Q: The target is NusA, a probable transcription termination protein from Archaea, or possibly one domain of it: MMELNNDDLKALSTFESLTGAQAADVLITEHAVVFLVPREDMGKAIGAKGANITRVRQAFGRQVLVFEDNSDMEQFLRALFAPIPITNINVHEKMNSKTVYVTVEEQNRGAAIGKGGERIKVQRALLQRKFGCDLKLVAH

The starting binder is a nanobody: QLQLVESGGGLVQAGGSLRLSCTASGSPLLMGWFRQGPGKEREFVAVIDISDGSTYYVDSVKGRFTISRDNAKNTLYLQMNSLKSEDTAVYYCAALARIRRLRLYWGKGTRVTVSS

This is the structural model for those sequences.
């Protein structure tokens, strides 16, 4: 949780008001508003037949992403990359830094990176915010 | 858990002033005020960053409202001057804090009614 501001507070307030869910984190990018939501609140965040997340997307008027907040790094990463399968996760620790190497199949490299690198940027930012680790994508 | 207790609401004539208070338990990162007018959605009013004291206001209250905090008493204030009938609302204290994880906390609200 580095720099929180009035836009973050407003986004969290709107999300909670529309869904009843309490997000554990918010990340606002040029292209999306991203929420990390505890497992117990995921049902509220989505709502019956997606009703709540639909209202949230309408209220923000832009892309909204919701990911499960999970203290298990592997489960967290698999959720972030879904539906793209992760074939391997390697954690390297050197000095005071950790880098997580996530491997996907070569045919999935482009999808994992996303248009303009936006998907991998979000994934990297969330891993850094939650676990303090850098993220590197490997494709085979 | 973080608890928020508001006070200071009431009935006031247009042009008048009120000062709202909110006492927080714990150590929030941001504190602010929201309000909900009759039949409206809850809307942002003002926020203060606890670490550096920087503030932000919704345009409709700039120059009339001042948010401040007493760190020693863990108390948030909203000084409301030149009140208008449009300011009639339930005012909620809000705090963004990390205890085990980041979480947004709300007070129960304090009612402000501005009469013509």
């Amino acid at each position: 949780m580095m720099e929180l501001n009035n836009d973050d507070l407003k986004a969290l307030s709107t999300f909670e008001s529309l869904t009843g869910a309490q997000a554990a984190d918010v990340l606002i990018t040029e292209h999306a508003v991203v929420f990390l939501v505890p497992r117990e609140d995921m049902g509220k965040a989505i709502g019956a037949k997606g009703a709540n997340i639909t209202r949230v997307r309408q209220a923000f008027g832009r892309q909204v992403l919701v990911f499960e907040d999970n203290s298990d790094m592997e489960q967290f990463l698999r959720a972030l990359f879904a539906p793209i399968p992760i074939t391997n996760i390697n954690v390297h620790e050197k000095m005071n830094s950790k880098t997580v190497y996530v491997t996907v199949e070569e045919q999935n490299r482009g999808a994992a990176i996303g248009k303009g690198g936006e998907r991998i940027k979000v994934q990297r930012a969330l891993l850094q915010r939650k676990f303090g680790c850098d993220l590197k994508l490997v494709a085979h | 858990q973080l608890q928020l207790v508001e006070s200071g609401g009431g009935l006031v004539q247009a042009g008048g002033s009120l000062r709202l208070s909110c006492t927080a338990s714990g150590s929030p990162l941001l504190m602010g005020w929201f309000r909900q007018g009759p039949g409206k959605e809850r809307e942002f009013v003002a926020v203060i960053d606890i670490s550096d004291g920087s503030t932000y206001y919704v345009d409709s209250v700039k120059g009339r409202f001042t948010i401040s905090r007493d760190n020693a008493k863990n108390t948030l204030y909203l000084q409301m001057n030149s009140l208008k009938s449009e300011d009639t609302a339930v005012y909620y204290c809000a705090a963004l804090a990390r205890i085990r994880r980041l979480r947004l906390y709300w007070g129960k609200g304090t009612r402000v009614t501005v009469s013509s």

How does it sit on the target?

A: All structures and binding effects here are computed, not measured. Numbering is sequential along each chain, with no antibody scheme.

The binder's L29, L30, L96 and L102 gather around target L4. Framework residues F34, F44, V47, Y56 and W106 lie along a target helix carrying N6, L9, K10 and S13, and W106 hydrogen-bonds to target E16. In the binder's third variable loop, CDR3, L104 rests on that helix and R103 hydrogen-bonds to target Q22. This is our first template, meaning the best design so far, on which changes are made.

Q: Would R98V+L102V be expected to bind less well than the template?

A: Yes, much weaker binding is predicted. In the template's CDR3, R98 grazes target M1 and L102 lies against target L4. Valine removes a charge at one position and shortens the hydrophobic reach at the other. Either could matter, but the design has no reliable pose to show which.

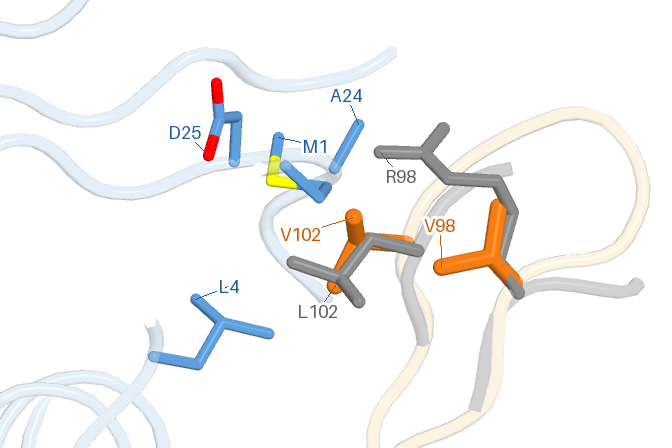
R98V+L102V overlaid on the template's pose near target M1, L4, A24 and D25, with old side chains gray, new ones orange and target residues blue. Each close-up shows one of several predicted models, with close polar atoms joined by dashes; the text goes by what most predictions agree on, which may be fewer bonds.

Q: Is R103H+L104M predicted to hold on to the target more tightly?

A: Seemingly not; its predicted grip loosens sharply. Binder L104 normally fits against target L9, L12 and S13, with a backbone hydrogen bond to Q22. The new contacts are uncertain. Histidine may not reach target Q22 as arginine does, and flexible methionine may fit the helix less well than branched leucine.

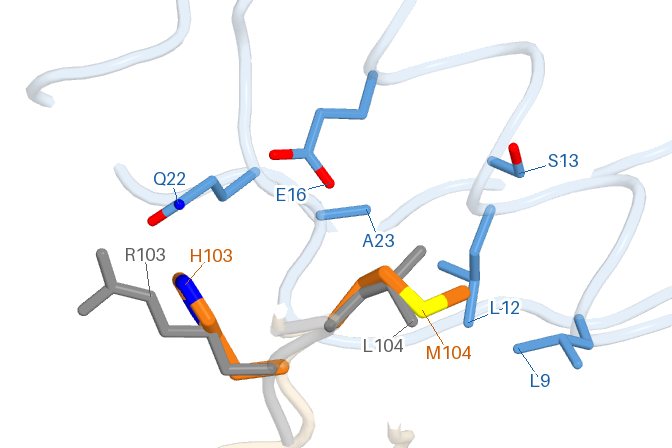
R103H+L104M beside target L9, L12, S13 and Q22.

Q: Would L102M+L104Y be considered affinity-maturing in the model?

A: No, it greatly erodes predicted affinity. It replaces the leucine on target L4 and the one on target L9, L12 and S13, and no dependable placement emerges. Tyrosine may be too bulky or polar for that helix face, though the methionine could also be responsible.

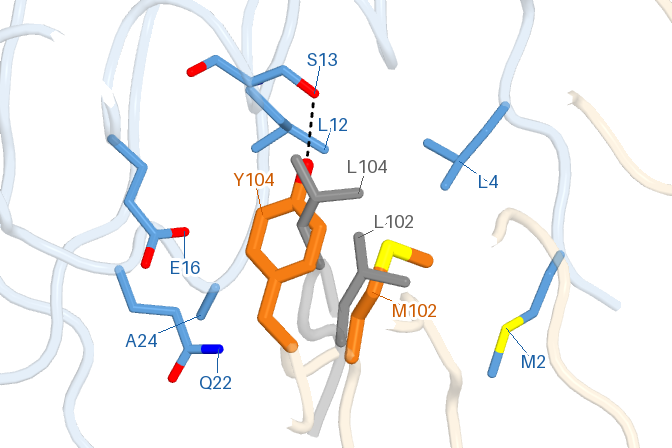
L102M+L104Y with target L4, L12, S13 and E16.

Q: How would you characterise the binding outcome of L29V+L104D?

A: Severely impaired binding is predicted. L29, in the binder's CDR1, touches target L4, while L104 covers leucines on the target helix. The design cannot be placed with confidence, but burying aspartate's charge against leucines would plausibly be costly. The valine's share is unknown.

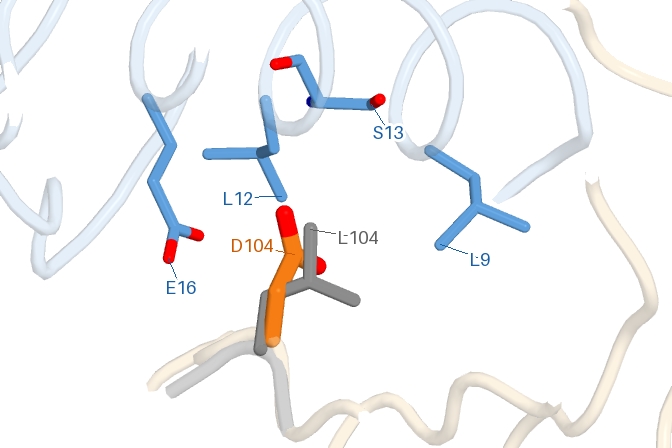
L104D overlaid on the template's pose near target L9, L12, S13 and E16.

Q: In the model, does D52S+R100G tighten or loosen the complex?

A: Neither; modelled binding is about the same, so the template stays. Binder positions 52, in CDR2, and 100, in CDR3, make no lasting target contact before or after, which may explain the tolerance. Binder R103 stops packing against target Q22, at no evident net cost.

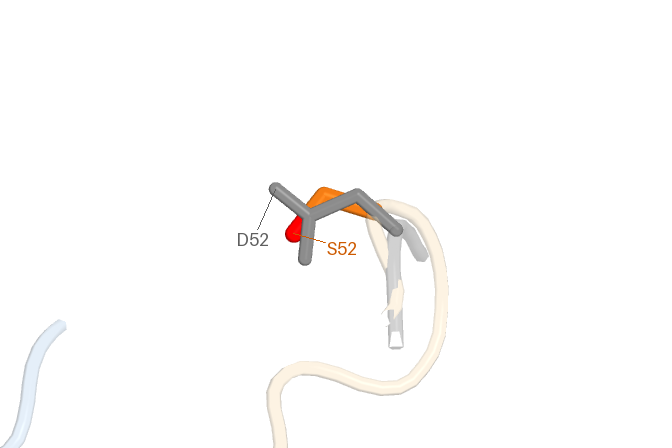
D52S, with no target residue near enough to be drawn.

Q: Would R101S+R103S be expected to bind less well than the template?

A: Yes, far weaker binding is expected. Binder R101 brushes target A24 and P38, and R103 both leans on and hydrogen-bonds to target Q22. Two serines give up reach and positive charge, either of which may matter, but their own contacts are unresolved.

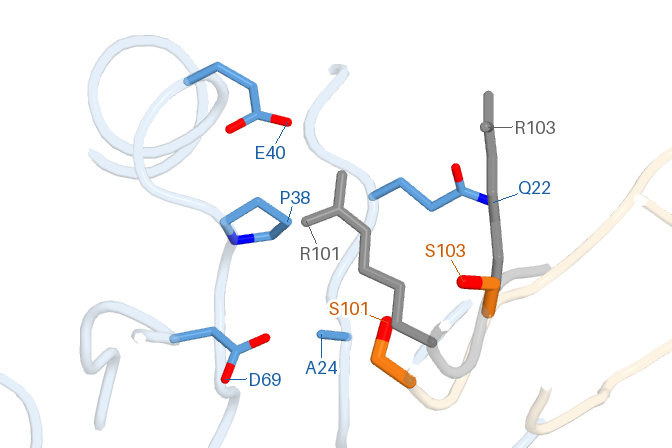
R101S+R103S near target Q22, A24, P38, E40 and D69.

Q: In the model, does L96A+R103Y grip the target more tightly?

A: Seemingly not; the modelled grip loosens. Binder L96 spans target L4 and L12, so alanine could leave a hollow, while tyrosine may not reproduce R103's bond to target Q22. Without a trustworthy pose, both remain inferences.

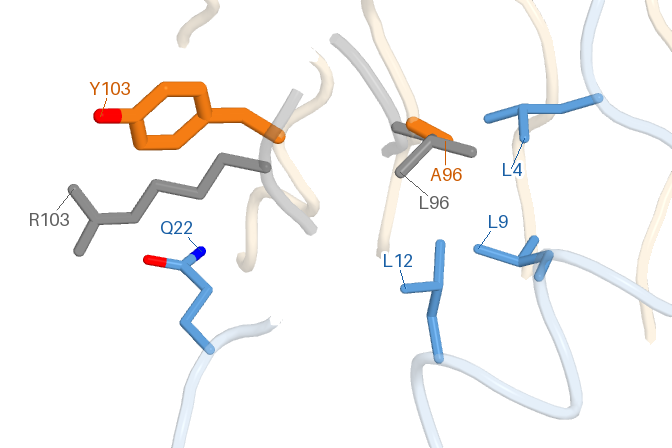
L96A+R103Y among target L4, L9, L12 and Q22.

Q: Would L29D+I50W count as affinity-maturing in the predictions?

A: Yes, predicted affinity rises greatly, and this design becomes the template. Binder D29 lies against target L4 as the leucine did, and position 50, in CDR2, has no persistent target contact with either side chain, so the local contacts don't explain the gain.

Elsewhere, binder L96 now reaches target L9, and binder R98 forms a salt bridge with target D25, though it also nears the like-charged target R129. Binder W106 loses its hydrogen bond to target E16. The pair may shift how the loops settle, but neither change can be credited alone.

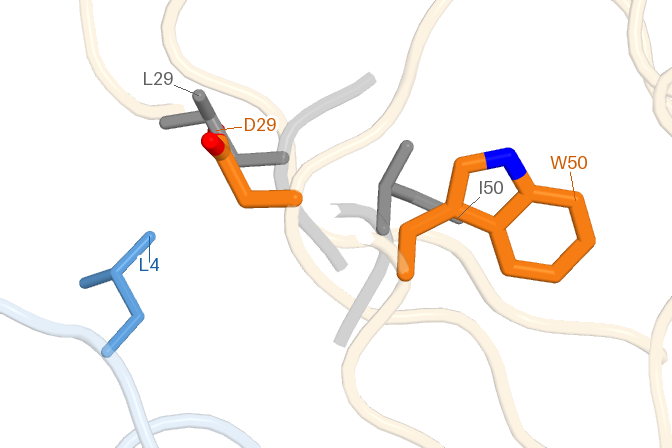
L29D+I50W shown with target L4.

Q: What is the binding outcome of Y56F+R98G?

A: Binding is predicted to be badly impaired, with no credible pose. Binder Y56 rests on target N6, and phenylalanine removes only its hydroxyl. Glycine removes the entire side chain that touches target M1 and pairs with target D25, and it may make CDR3 floppier. That looks the larger disturbance, although the two are not separated.

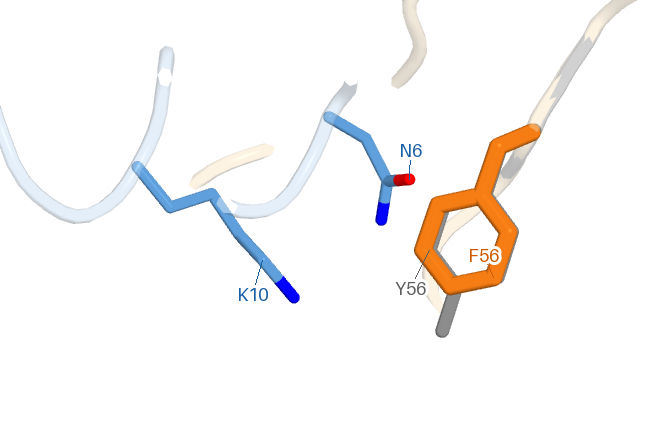
Y56F overlaid on the template's pose beside target N6 and K10.

Q: Does Y56T+R103Q tighten or loosen the modelled complex?

A: It loosens the modelled complex considerably. Binder T56 keeps the contact with target N6 and adds a hydrogen bond to it, and W106 regains its bond to target E16. However, Q103 only skims target Q22, where arginine hydrogen-bonded, and binder R98 loses its salt bridge to target D25. The new hydrogen bonds apparently do not make up for the losses.

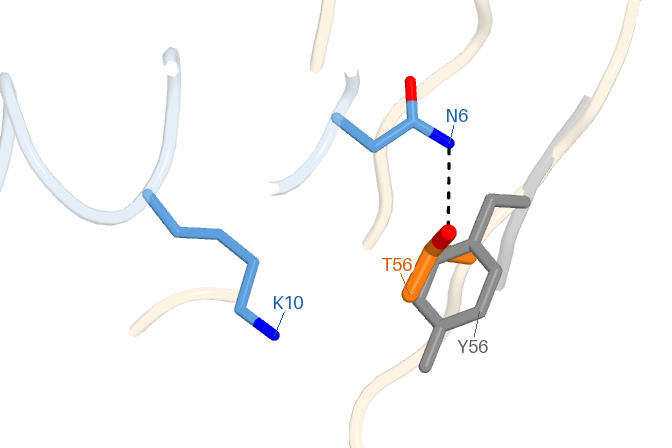
Y56T next to target N6 and K10.

Q: Is weaker binding expected from Y56E+L96G?

A: Yes, far weaker binding is predicted. In the template, L96 sits among target L4, L9 and L12, and Y56 covers target N6. Glycine would probably empty that hydrophobic cluster, while glutamate trades a ring for a charge. Where this design would sit is unclear.

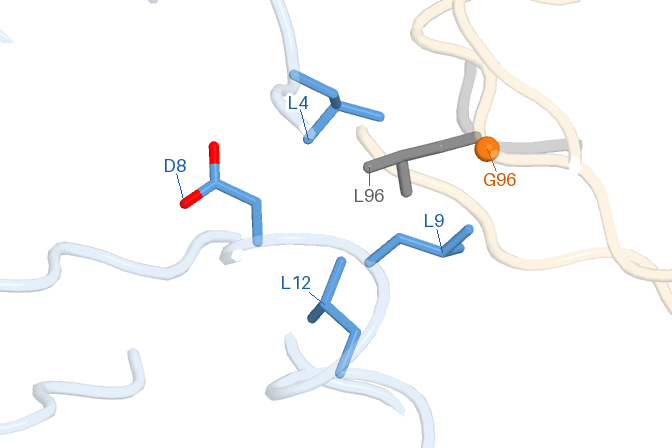
L96G amid target L4, D8, L9 and L12.

Q: Is Y56T+L102W predicted to hold the target more firmly?

A: Seemingly not; its predicted hold is much looser, and no convincing pose forms. Binder L102 now nestles against target L4, L12 and D25, where tryptophan may be too large. But Y56T, facing target N6, also appears in an earlier design that fared poorly, so tryptophan cannot take all the blame.

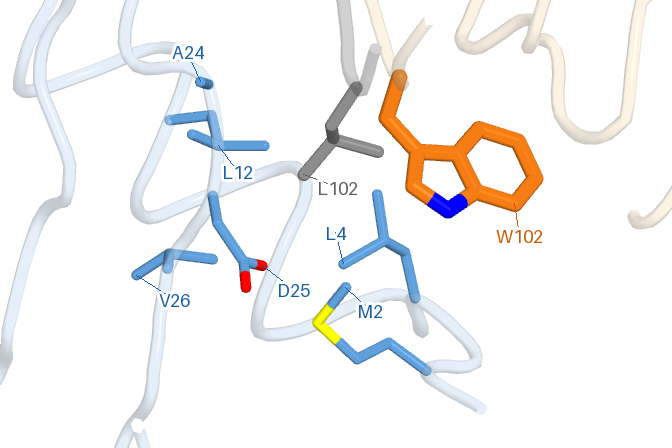
L102W with target L4, L12, A24 and D25.

Q: Would D49K+A97V be considered an affinity-maturing pair in the model?

A: Yes, it improves predicted affinity, and both changes join the template. Binder D49, in CDR2, only grazes target L4, whereas K49 forms a salt bridge with target E3. Position 97 has no stable target contact either way, while neighbouring R98 gains packing against target L4. Offering a long, positive side chain to an acidic residue is a plausible reason, though valine may help by shaping CDR3.

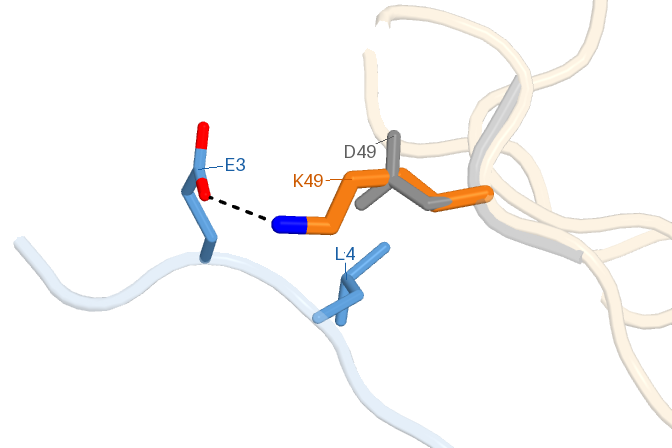
D49K beside target E3 and L4.

Q: How would you characterise binding after K49N+R98Y?

A: It is heavily impaired in the predictions. Binder N49 loses the salt bridge to target E3 and merely brushes L4. The template's R98 pairs with target D25, lies against L4 and hydrogen-bonds to the M2 backbone, while tyrosine just rests on target M2. Losing both salt bridges seems to outweigh any relief from removing a positive charge near target R129.

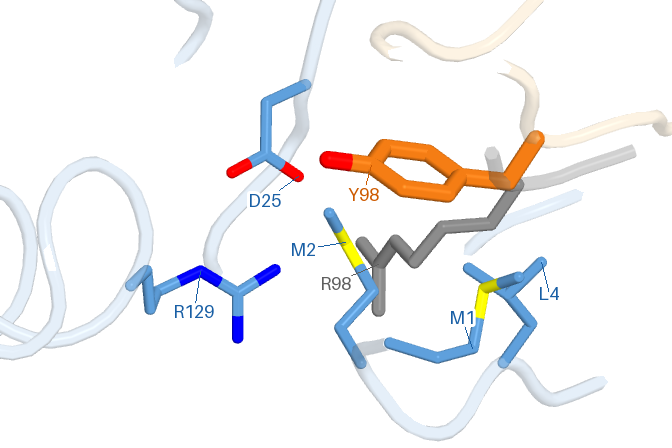
R98Y among target M1, M2, L4, D25 and R129.

Q: In the model, does L102T+R103E tighten or loosen the complex?

A: It loosens the modelled complex. Binder T102 keeps the contact with target L4 and the backbone-to-backbone hydrogen bond with A24, and gains a hydrogen bond to D25. It gives up leucine's packing against target L12, A24 and D25. Binder R103 hardly reaches target Q22 in this template, and E103 makes no sustained contact. Binder L96 also picks up target D8. Lost hydrophobic cover is a likely cost, but the charge reversal may contribute.

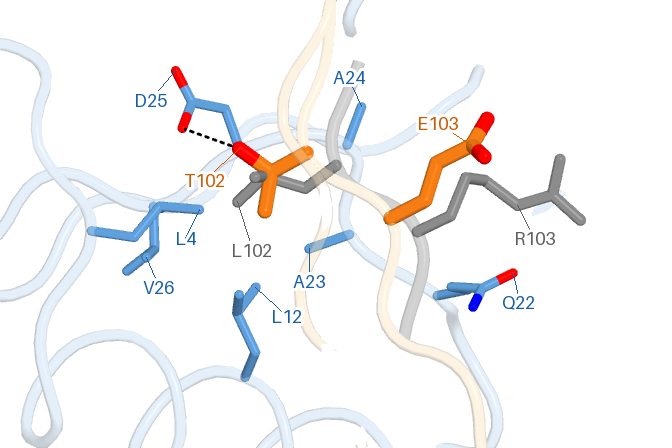
L102T+R103E near target L4, L12, Q22, A24 and D25.

Q: Which design ranks best overall?

A: The one carrying L29D+D49K+I50W+A97V. It is predicted to bind far better than the start, with moderate confidence in its interface. Its sequence is: QLQLVESGGGLVQAGGSLRLSCTASGSPDLMGWFRQGPGKEREFVAVIKWSDGSTYYVDSVKGRFTISRDNAKNTLYLQMNSLKSEDTAVYYCAALVRIRRLRLYWGKGTRVTVSS

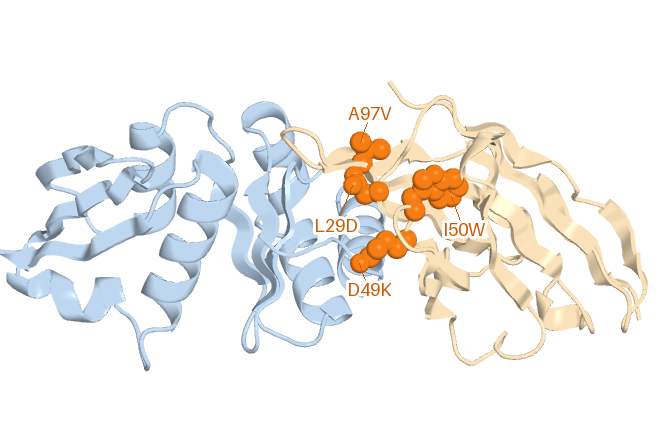
The whole complex, with the target pale blue, the binder pale orange and the L29D+D49K+I50W+A97V side chains as orange spheres.

Q: What does this target want from a binder?

A: The predictions favor hydrophobic cover over target L4, L9 and L12, supplied by leucines at binder positions 30, 96, 102 and 104. Binder F34, F44, V47, Y56 and W106 line the target helix, though only Y56 among them is varied. Around this core, the predictions favor long, positive side chains facing acids: binder K49 for target E3, and R98 for target D25. They also favor binder D29 with W50, for reasons the contacts leave unclear, and keeping R103, since every design replacing it fares worse.

They argue against making binder positions 96, 102 and 104 smaller, bulkier or more polar, and against trading packing or salt bridges for extra hydrogen bonds. Binder positions 52 and 100 appear tolerant. Because every change comes paired with another, each single-position preference remains an inference.